The target is a PAS fold-3 domain-containing protein from Alishewanella.

Target sequence: MLEKYSQLTPGAFFILERDKVGDYRLPSASESIYRITGYSAKTLKRKPHLFFVNVHPDDILQLQQQIQLSGRELQQLYVKCRFLHAAGHWVWLSIKAAPQYLNSGVRWCGFTYVVNPQA

Starting nanobody, numbered sequentially along the chain: EVQLLESGGGLVQPGGSLRLSCAASGRTGNLLIMAWFRQAPGKERELVSEIFLNGFTRYADSVKGRFTISRDNSKNTLYLQMNSLKPEDTAVYYCNAFSVEGIDGYDYWGQGTLVTVSS

Modelled complex:
């Protein structure tokens, strides 16, 4: 019997926005973001930079570069990064999002979920 | 419950310096973000600077290069070194702390300390 079903984790939809001066907002996220990150959608909406601060130091530059490239070129965002869960352990996140220009900046509509990186 | 007490405000001439302190007491073990806000007469309260538990800092554009935020976690104390003060820095300065307990986030505020920069 295959016992791989327990490796699937719930994902979270999100809307991320960046204005023309580079400030982020998180106008929407699924409630399941709480299980994934340990921070509720309400908390992340109030303190959006809390997400980026908890990205692993070795991963944050690549994440920022991929977001910048995605927004500049309107390319889909595909990135994996380590995130420090509020409970104090690292999780691997897969982040997939589609960018869209707005008059006020760039919007990403996306989905994030916990992954097991393949060896 | 967290209590915040600011000190170090006062009257200073343009070009001068002040150092603000904020002592935190009570249940201080989960203060993820500490910050300074200010409110000038007739204006809305604005973020001056914030510091995250892991040491990352952010500054309002108007104070970059002149103000330095720091925290001493052993003393539960937040600092703001303000150099090259200008009349437009005149305001009541408020200490803020943000904590997360489960799904809830809490902001705590001090009562403020007045900084006056006279021309």
């Amino acid at each position: 019997m295959l016992e791989k079903y327990s490796q699937l984790t719930p994902g979270a939809f999100f809307i991320l926005e960046r204005d023309k001066v580079g400030d982020y907002r998180l106008p929407s996220a699924s409630e399941s973001i709480y299980r994934i990150t340990g921070y509720s959608a309400k908390t992340l909406k109030r303190k959006p930079h809390l997400f980026f601060v908890n990205v692993h130091p070795d991963d944050i530059l690549q994440l920022q570069q991929q977001i910048q490239l995605s927004g500049r070129e309107l390319q889909q965002l595909y990135v994996k990064c380590r995130f420090l869960h509020a409970a104090g352990h690292w999780v691997w996140l897969s982040i997939k999002a589609a960018p869209q220009y707005l008059n006020s900046g760039v919007r990403w509509c996306g989905f994030t979920y916990v992954v097991n990186p393949q060896a | 419950e967290v209590q915040l007490l600011e000190s170090g405000g006062g009257l200073v001439q343009p070009g001068g310096s002040l150092r603000l302190s904020c002592a935190a007491s009570g249940r201080t073990g989960n203060l993820l973000i500490m910050a300074w806000f200010r409110q000038a007469p007739g204006k809305e309260r604005e973020l001056v600077s914030e510091i995250f538990l892991n040491g990352f800092t952010r500054y309002a554009d108007s104070v970059k290069g002149r103000f330095t935020i720091s925290r001493d976690n052993s003393k539960n104390t937040l600092y703001l070194q303000m150099n090259s003060l200008k009349p437009e820095d005149t305001a009541v300065y408020y200490c803020n702390a943000f904590s997360v307990e489960g799904i809830d986030g809490y902001d705590y505020w001090g009562q403020g300390t007045l900084v006056t920069v006279s021309s």

All structures and binding effects here are computed rather than measured, and may be mistaken.

## Variant 1: D107→Q

The binder's D107, in CDR3, forms salt bridges with target R46 and K47. What happens when D107→Q replaces the acid with a neutral amide?

Result: Computed binding goes down sharply, and the variant has no reliable placement on the target. Glutamine can hydrogen-bond but cannot form a salt bridge, so this basic patch probably needs a negative partner.

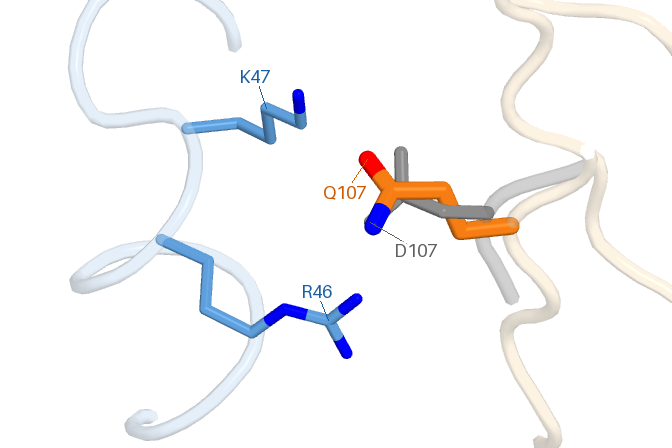
D107→Q is overlaid on the earlier pose beside target R46 and K47, with the old side chain gray, the new one orange and target residues blue. In every panel, a dashed line is a polar contact in that particular model; the description keeps to bonds found in a majority of the models.

## Variant 2: N54→Y

In CDR2, the binder's N54 hydrogen-bonds to the backbone of target V53. How does an aromatic ring fare here, with N54→Y?

Result: The substitution is predicted to be very damaging, leaving the binding mode uncertain. Tyrosine's polar tip lies much farther out than asparagine's and may be unable to reproduce that bond.

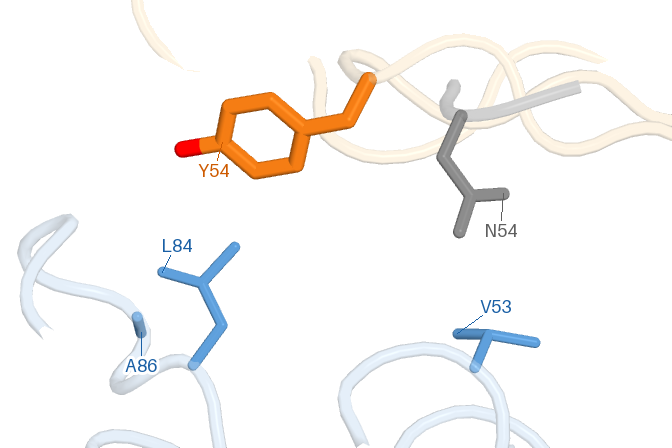
N54→Y is shown with target V53, L84 and A86.

## Variant 3: G105→L

G105 in the binder's CDR3 uses its backbone to hydrogen-bond with target R46. What does adding a side chain through G105→L do?

Result: The modelled interface deteriorates severely, and no dependable arrangement emerges. A bulky, nonpolar leucine plausibly fits poorly so close to a charged arginine.

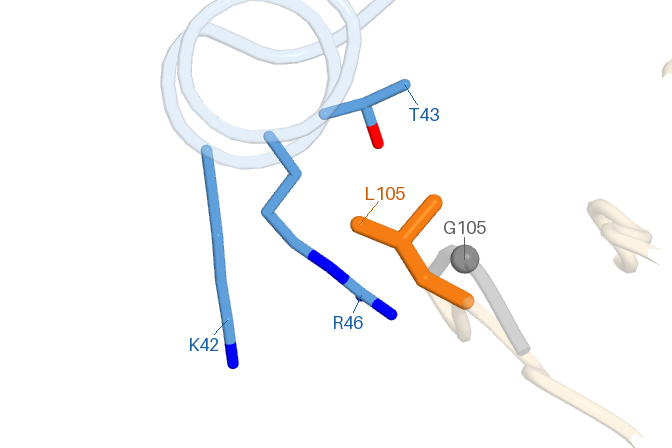
G105→L is superimposed on the earlier pose near target K42, T43 and R46.

## Variant 4: N54→L and R58→Y

Binder N54 bonds to the target's V53 backbone, while R58, also in CDR2, rests against target H49. What follows from making both more hydrophobic with N54→L and R58→Y?

Result: This variant is expected to be a much weaker binder, and its contacts cannot be assigned. Leucine's side chain cannot hydrogen-bond and tyrosine lacks arginine's charge, so either substitution could be responsible.

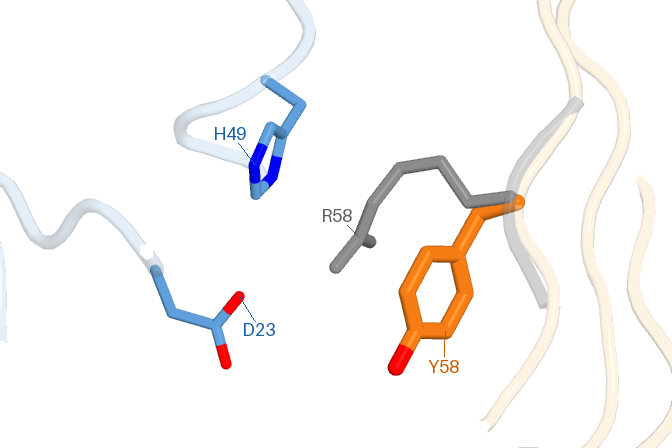
R58→Y is overlaid on the earlier pose with target D23 and H49.

## Variant 5: N54→D and G102→D

N54→D alters the binder's link to the backbone of target V53, and G102→D replaces a CDR3 glycine that only grazes target Y34. How does the interface respond to the added acids?

Result: The pair is predicted to diminish binding greatly, with no well-defined complex. Aspartate's side chain cannot donate a hydrogen bond to a backbone carbonyl, which may matter, as may the loss of glycine's flexibility.

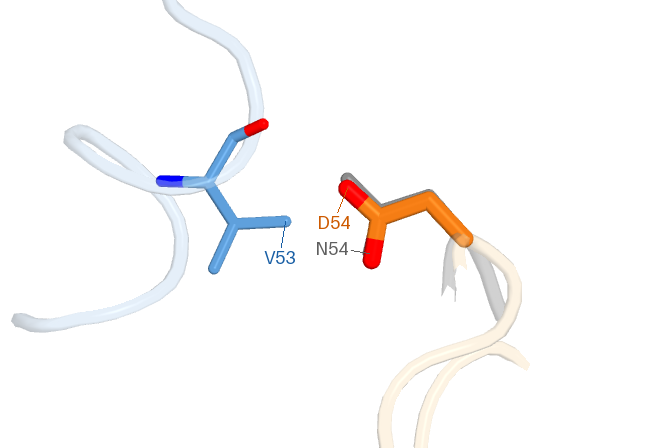
N54→D is placed on the earlier pose next to target V53.

## Variant 6: I103→R

The binder's I103, in CDR3, lies against target Y34, and its backbone hydrogen-bonds to target S40. What comes of introducing a long, positive side chain with I103→R?

Result: Computed binding goes up, and this variant replaces the starting design as the running best. R103 keeps those contacts and adds a salt bridge with target E31. Arginine's hydrocarbon stem apparently does isoleucine's packing job while its charged tip reaches the acid.

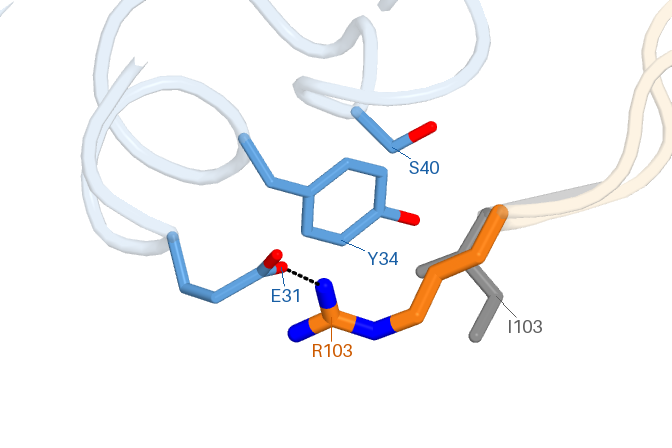
I103→R is shown with target E31, Y34 and S40.

## Variant 7: I33→V and F98→W

Binder I33 in CDR1 touches target K47, and F98 in CDR3 touches target T43 and K47. What if I33→V shrinks one side chain while F98→W enlarges the other?

Result: The modelled interface deteriorates greatly relative to the running best, and the binder's position becomes unclear. The packing around target K47 may depend on exact shape, though the substitutions' effects cannot be separated.

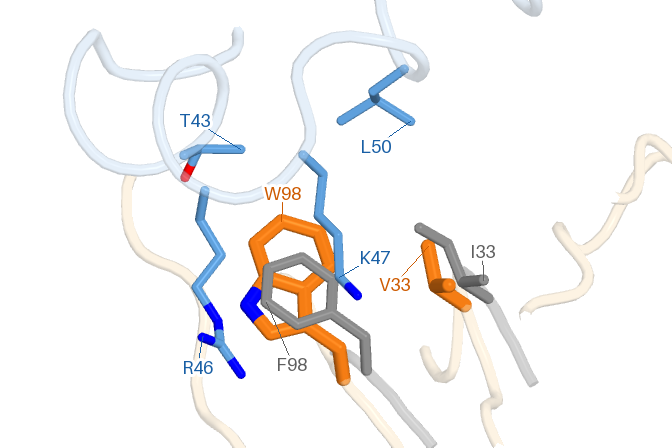
F98→W and I33→V appear with target T43, R46, K47 and L50.

## Variant 8: R58→E

In the running best, binder R58 forms a salt bridge with target D23 as well as leaning on target H49. What does reversing its charge with R58→E do?

Result: Computed binding drops steeply, without a trustworthy bound structure. The likely cause is that attraction to target D23 turns into repulsion between acids.

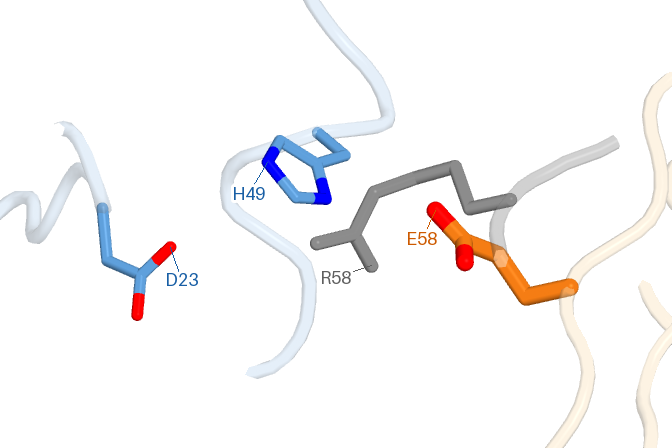
R58→E is shown beside target D23 and H49.

## Variant 9: L32→Y

L32 in the binder's CDR1 only brushes target Y39. How does the larger, aromatic side chain of L32→Y fare?

Result: A far weaker binder is expected, with no settled orientation on the target. The faint original contact does not explain so large an effect.

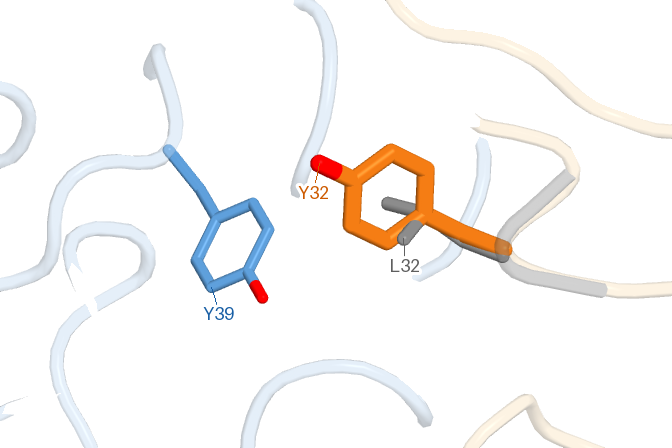
L32→Y is superimposed on the earlier pose near target Y39.

## Variant 10: R58→K and Y106→W

Binder R58 engages target D23 and H49, while Y106 in CDR3 makes marginal contact with target R46. What happens when R58→K and Y106→W keep each residue within its chemical family?

Result: Together they are predicted to be highly damaging, and the new contacts are uncertain. Lysine may lack the reach and flat face of arginine, or tryptophan may crowd its loop.

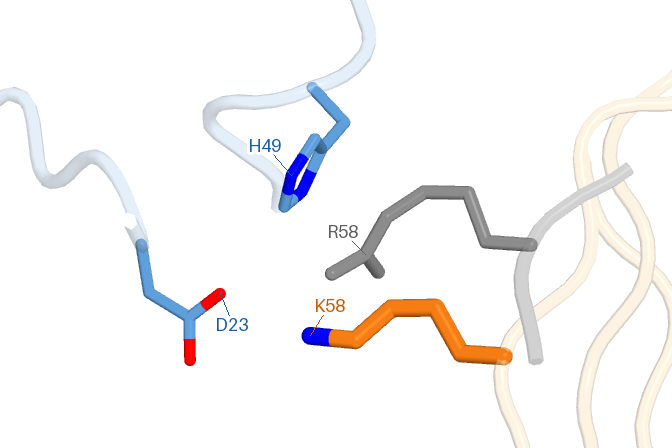
R58→K appears with target D23 and H49.

## Variant 11: I33→M and G102→M

The binder's I33 sits against target K47, and its G102 skims target Y34. What is the effect of flexible methionines at both sites, I33→M and G102→M?

Result: Computed binding falls a long way, and no convincing complex forms. Losing isoleucine's branched shape or adding bulk in place of glycine could each account for this.

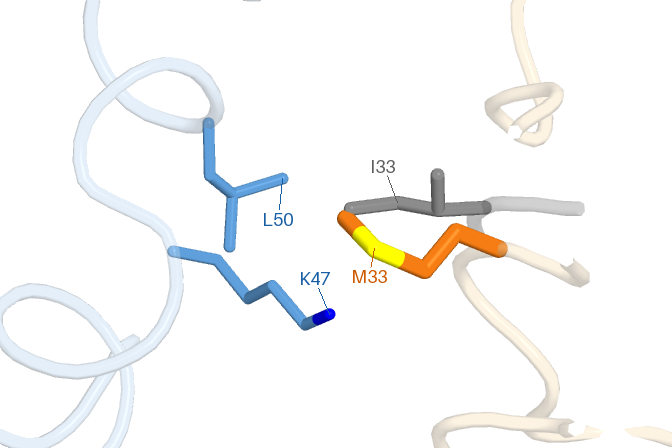
I33→M is shown with target K47 and L50.

## Variant 12: N54→G

Binder N54 still hydrogen-bonds to the backbone of target V53. What happens if N54→G removes the side chain altogether?

Result: The substitution is predicted to diminish binding severely. G54 makes no consistent contact with the target, suggesting that the amide is a useful anchor, although glycine may also loosen CDR2.

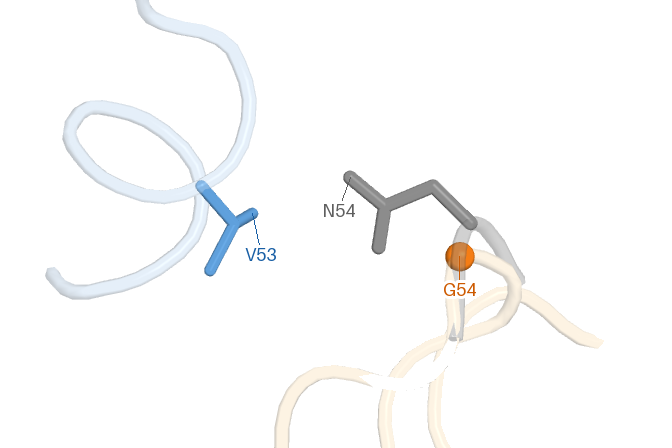
N54→G is shown next to target V53.

## Variant 13: R58→V and R103→K

Binder R58 contacts target D23 and H49, and binder R103 contacts target E31, Y34 and S40. How does the design respond to exchanging these arginines through R58→V and R103→K?

Result: The modelled interface deteriorates drastically, leaving no reliable view of the contacts. Valine cannot pair with target D23, and lysine may reach target E31 less well, but neither substitution is tested alone.

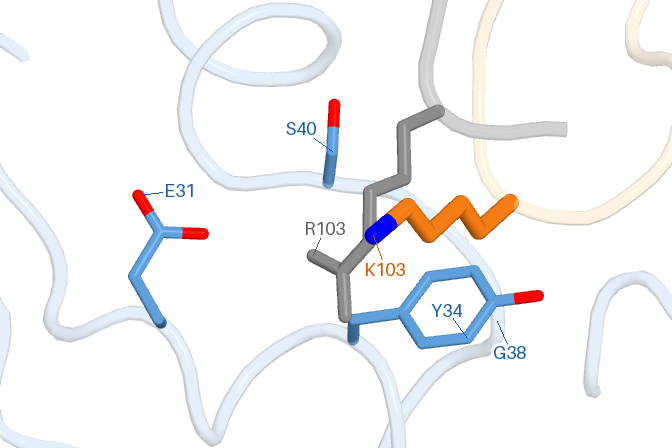
R103→K appears with target E31, Y34, G38 and S40.

## Variant 14: F98→Y

The ring of binder F98 rests on target T43 and K47. What difference does the extra hydroxyl of F98→Y make?

Result: The variant is expected to be a weaker binder. Y98 lies against target R46 and K47, leaving T43. Elsewhere, binder L32 gains contact with target L50, and binder D107 loses its salt bridge to target K47. The hydroxyl may nudge the ring out of its preferred seat.

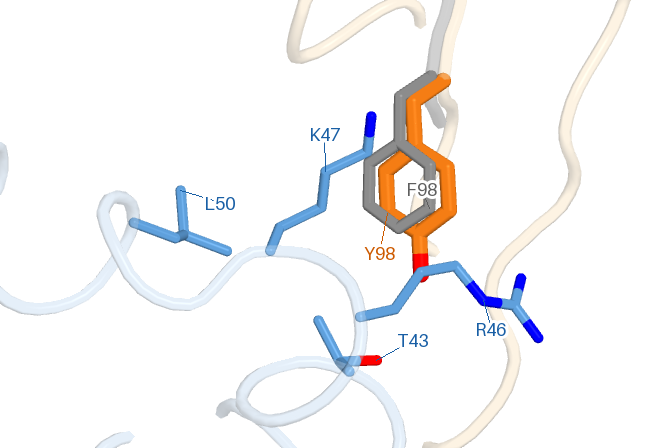
F98→Y is shown with target T43, R46, K47 and L50.

## Variant 15: F52→Y and N54→Q

In CDR2, binder F52 covers target H49, L50 and V53, and binder N54 bonds to the backbone of that valine. What happens when F52→Y adds a hydroxyl and N54→Q lengthens the amide side chain?

Result: The pair is predicted to be advantageous, and both join R103 in the running best. Y52 keeps the ring's contacts, while Q54 packs against target V53 and hydrogen-bonds to the target's own N54. Binder F56 gains contact with target H49, though binder D107 loses its salt bridge to target K47. Glutamine's longer reach is a plausible explanation, but the credit cannot be divided between the substitutions.

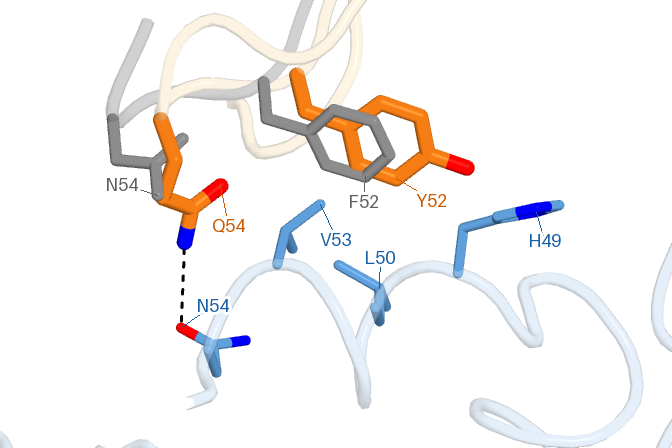
F52→Y and N54→Q appear with target H49, L50, V53 and N54.

## Variant 16: G105→S

Binder G105 meets target R46 through a backbone hydrogen bond. How does a small polar side chain fare here, with G105→S?

Result: The modelled interface improves, and S105 is carried into the running best. Serine hydrogen-bonds to target R46, and binder E50 in CDR2 gains a salt bridge with target K47. Taken with the leucine variant, this suggests room for a small polar group but not a bulky, greasy one.

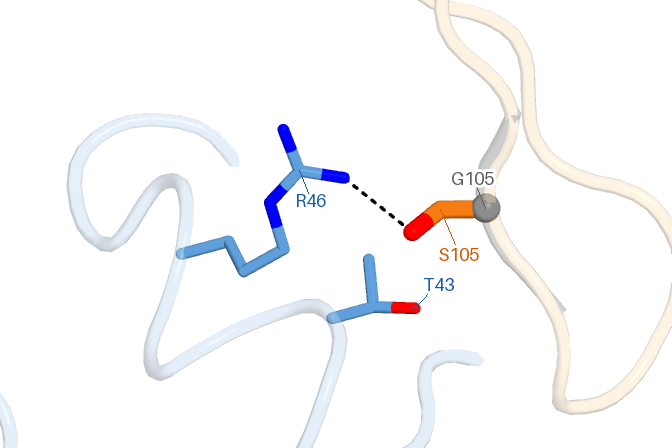
G105→S is shown beside target T43 and R46.

## Variant 17: F56→K

F56 in the binder's CDR2 now lies against target H49 and V53. What follows when F56→K trades the ring for a flexible, charged chain?

Result: Computed binding goes down. K56 still touches target V53 but leaves H49, and the salt bridges from binder E50 to target K47 and binder R58 to target D23 disappear. New hydrogen bonds, from R58 to target H49 and from the binder's S105 backbone to target R46, seem not to compensate. The ring probably helps hold CDR2 in place.

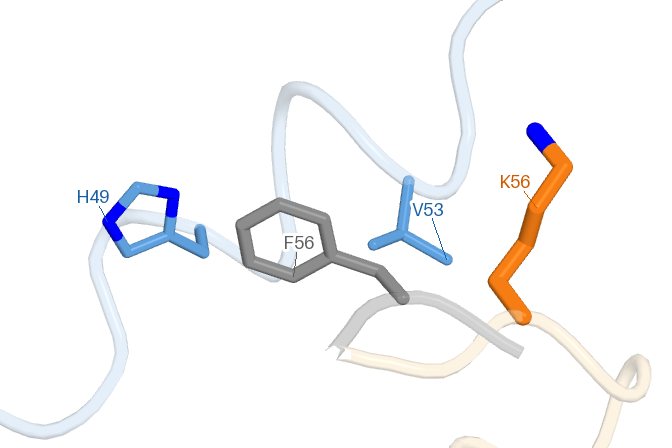
F56→K appears with target H49 and V53.

## Variant 18: Q54→S and D107→E

Binder Q54 contacts target V53 and N54, while binder D107 pairs with target R46. What comes of shortening one with Q54→S and lengthening the other with D107→E?

Result: The combination is predicted to diminish binding. S54 hardly reaches target V53 and lacks the bond to target N54. E107 keeps the salt bridge, and the binder's S105 backbone gains a hydrogen bond to target R46. The contacts point toward position 54 as the cause, though a cost from E107 cannot be excluded.

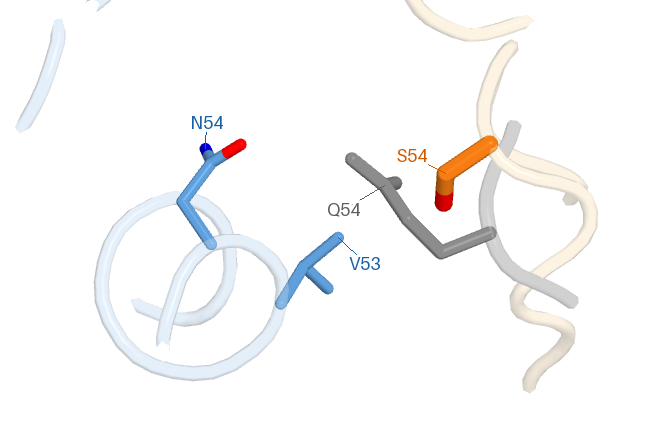
Q54→S is shown with target V53 and N54.

## The final design and what the target wants

The overall best is variant 16, which carries F52→Y, N54→Q, I103→R and G105→S. It is expected to be a much stronger binder than the starting nanobody, and its interface is modelled with confidence.

Final sequence: EVQLLESGGGLVQPGGSLRLSCAASGRTGNLLIMAWFRQAPGKERELVSEIYLQGFTRYADSVKGRFTISRDNSKNTLYLQMNSLKPEDTAVYYCNAFSVEGRDSYDYWGQGTLVTVSS

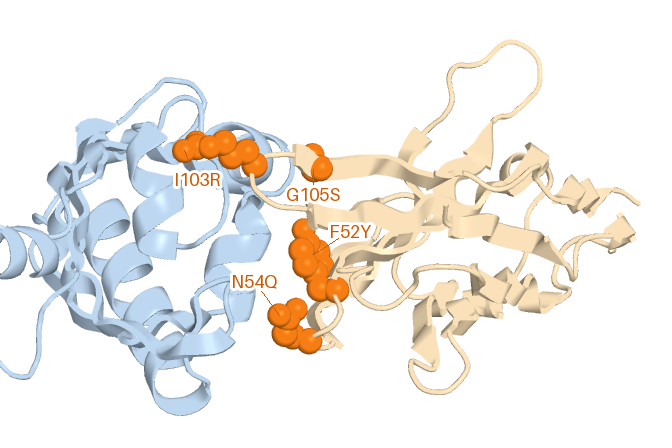
The whole final complex shows the target in pale blue and the binder in pale orange, with side chains that differ from the start as orange spheres.

The predictions favor a binder that matches the target's charges. Arginines at binder positions 58 and 103 pair with target D23 and E31 while lying against target H49 and Y34, respectively. Acids at binder positions 50 and 107 meet target K47 and R46, and a small serine at 105 hydrogen-bonds to that same arginine.

They also favor close packing on the target's helical surface. Binder Y52 and F56 supply aromatic rings around target H49 and V53, F98 covers target T43, R46 and K47, and the aliphatic L32 and I33 meet target L50. Binder position 54 does best with a neutral amide, particularly glutamine in combination with Y52.

The predictions argue against neutralizing binder position 107, reversing the charge at 58, putting tyrosine or glycine at 54, or placing leucine at 105, lysine at 56, or tyrosine at 32 or 98. Even a chemically modest substitution can lower computed binding, so side-chain shape and reach deserve as much attention as charge.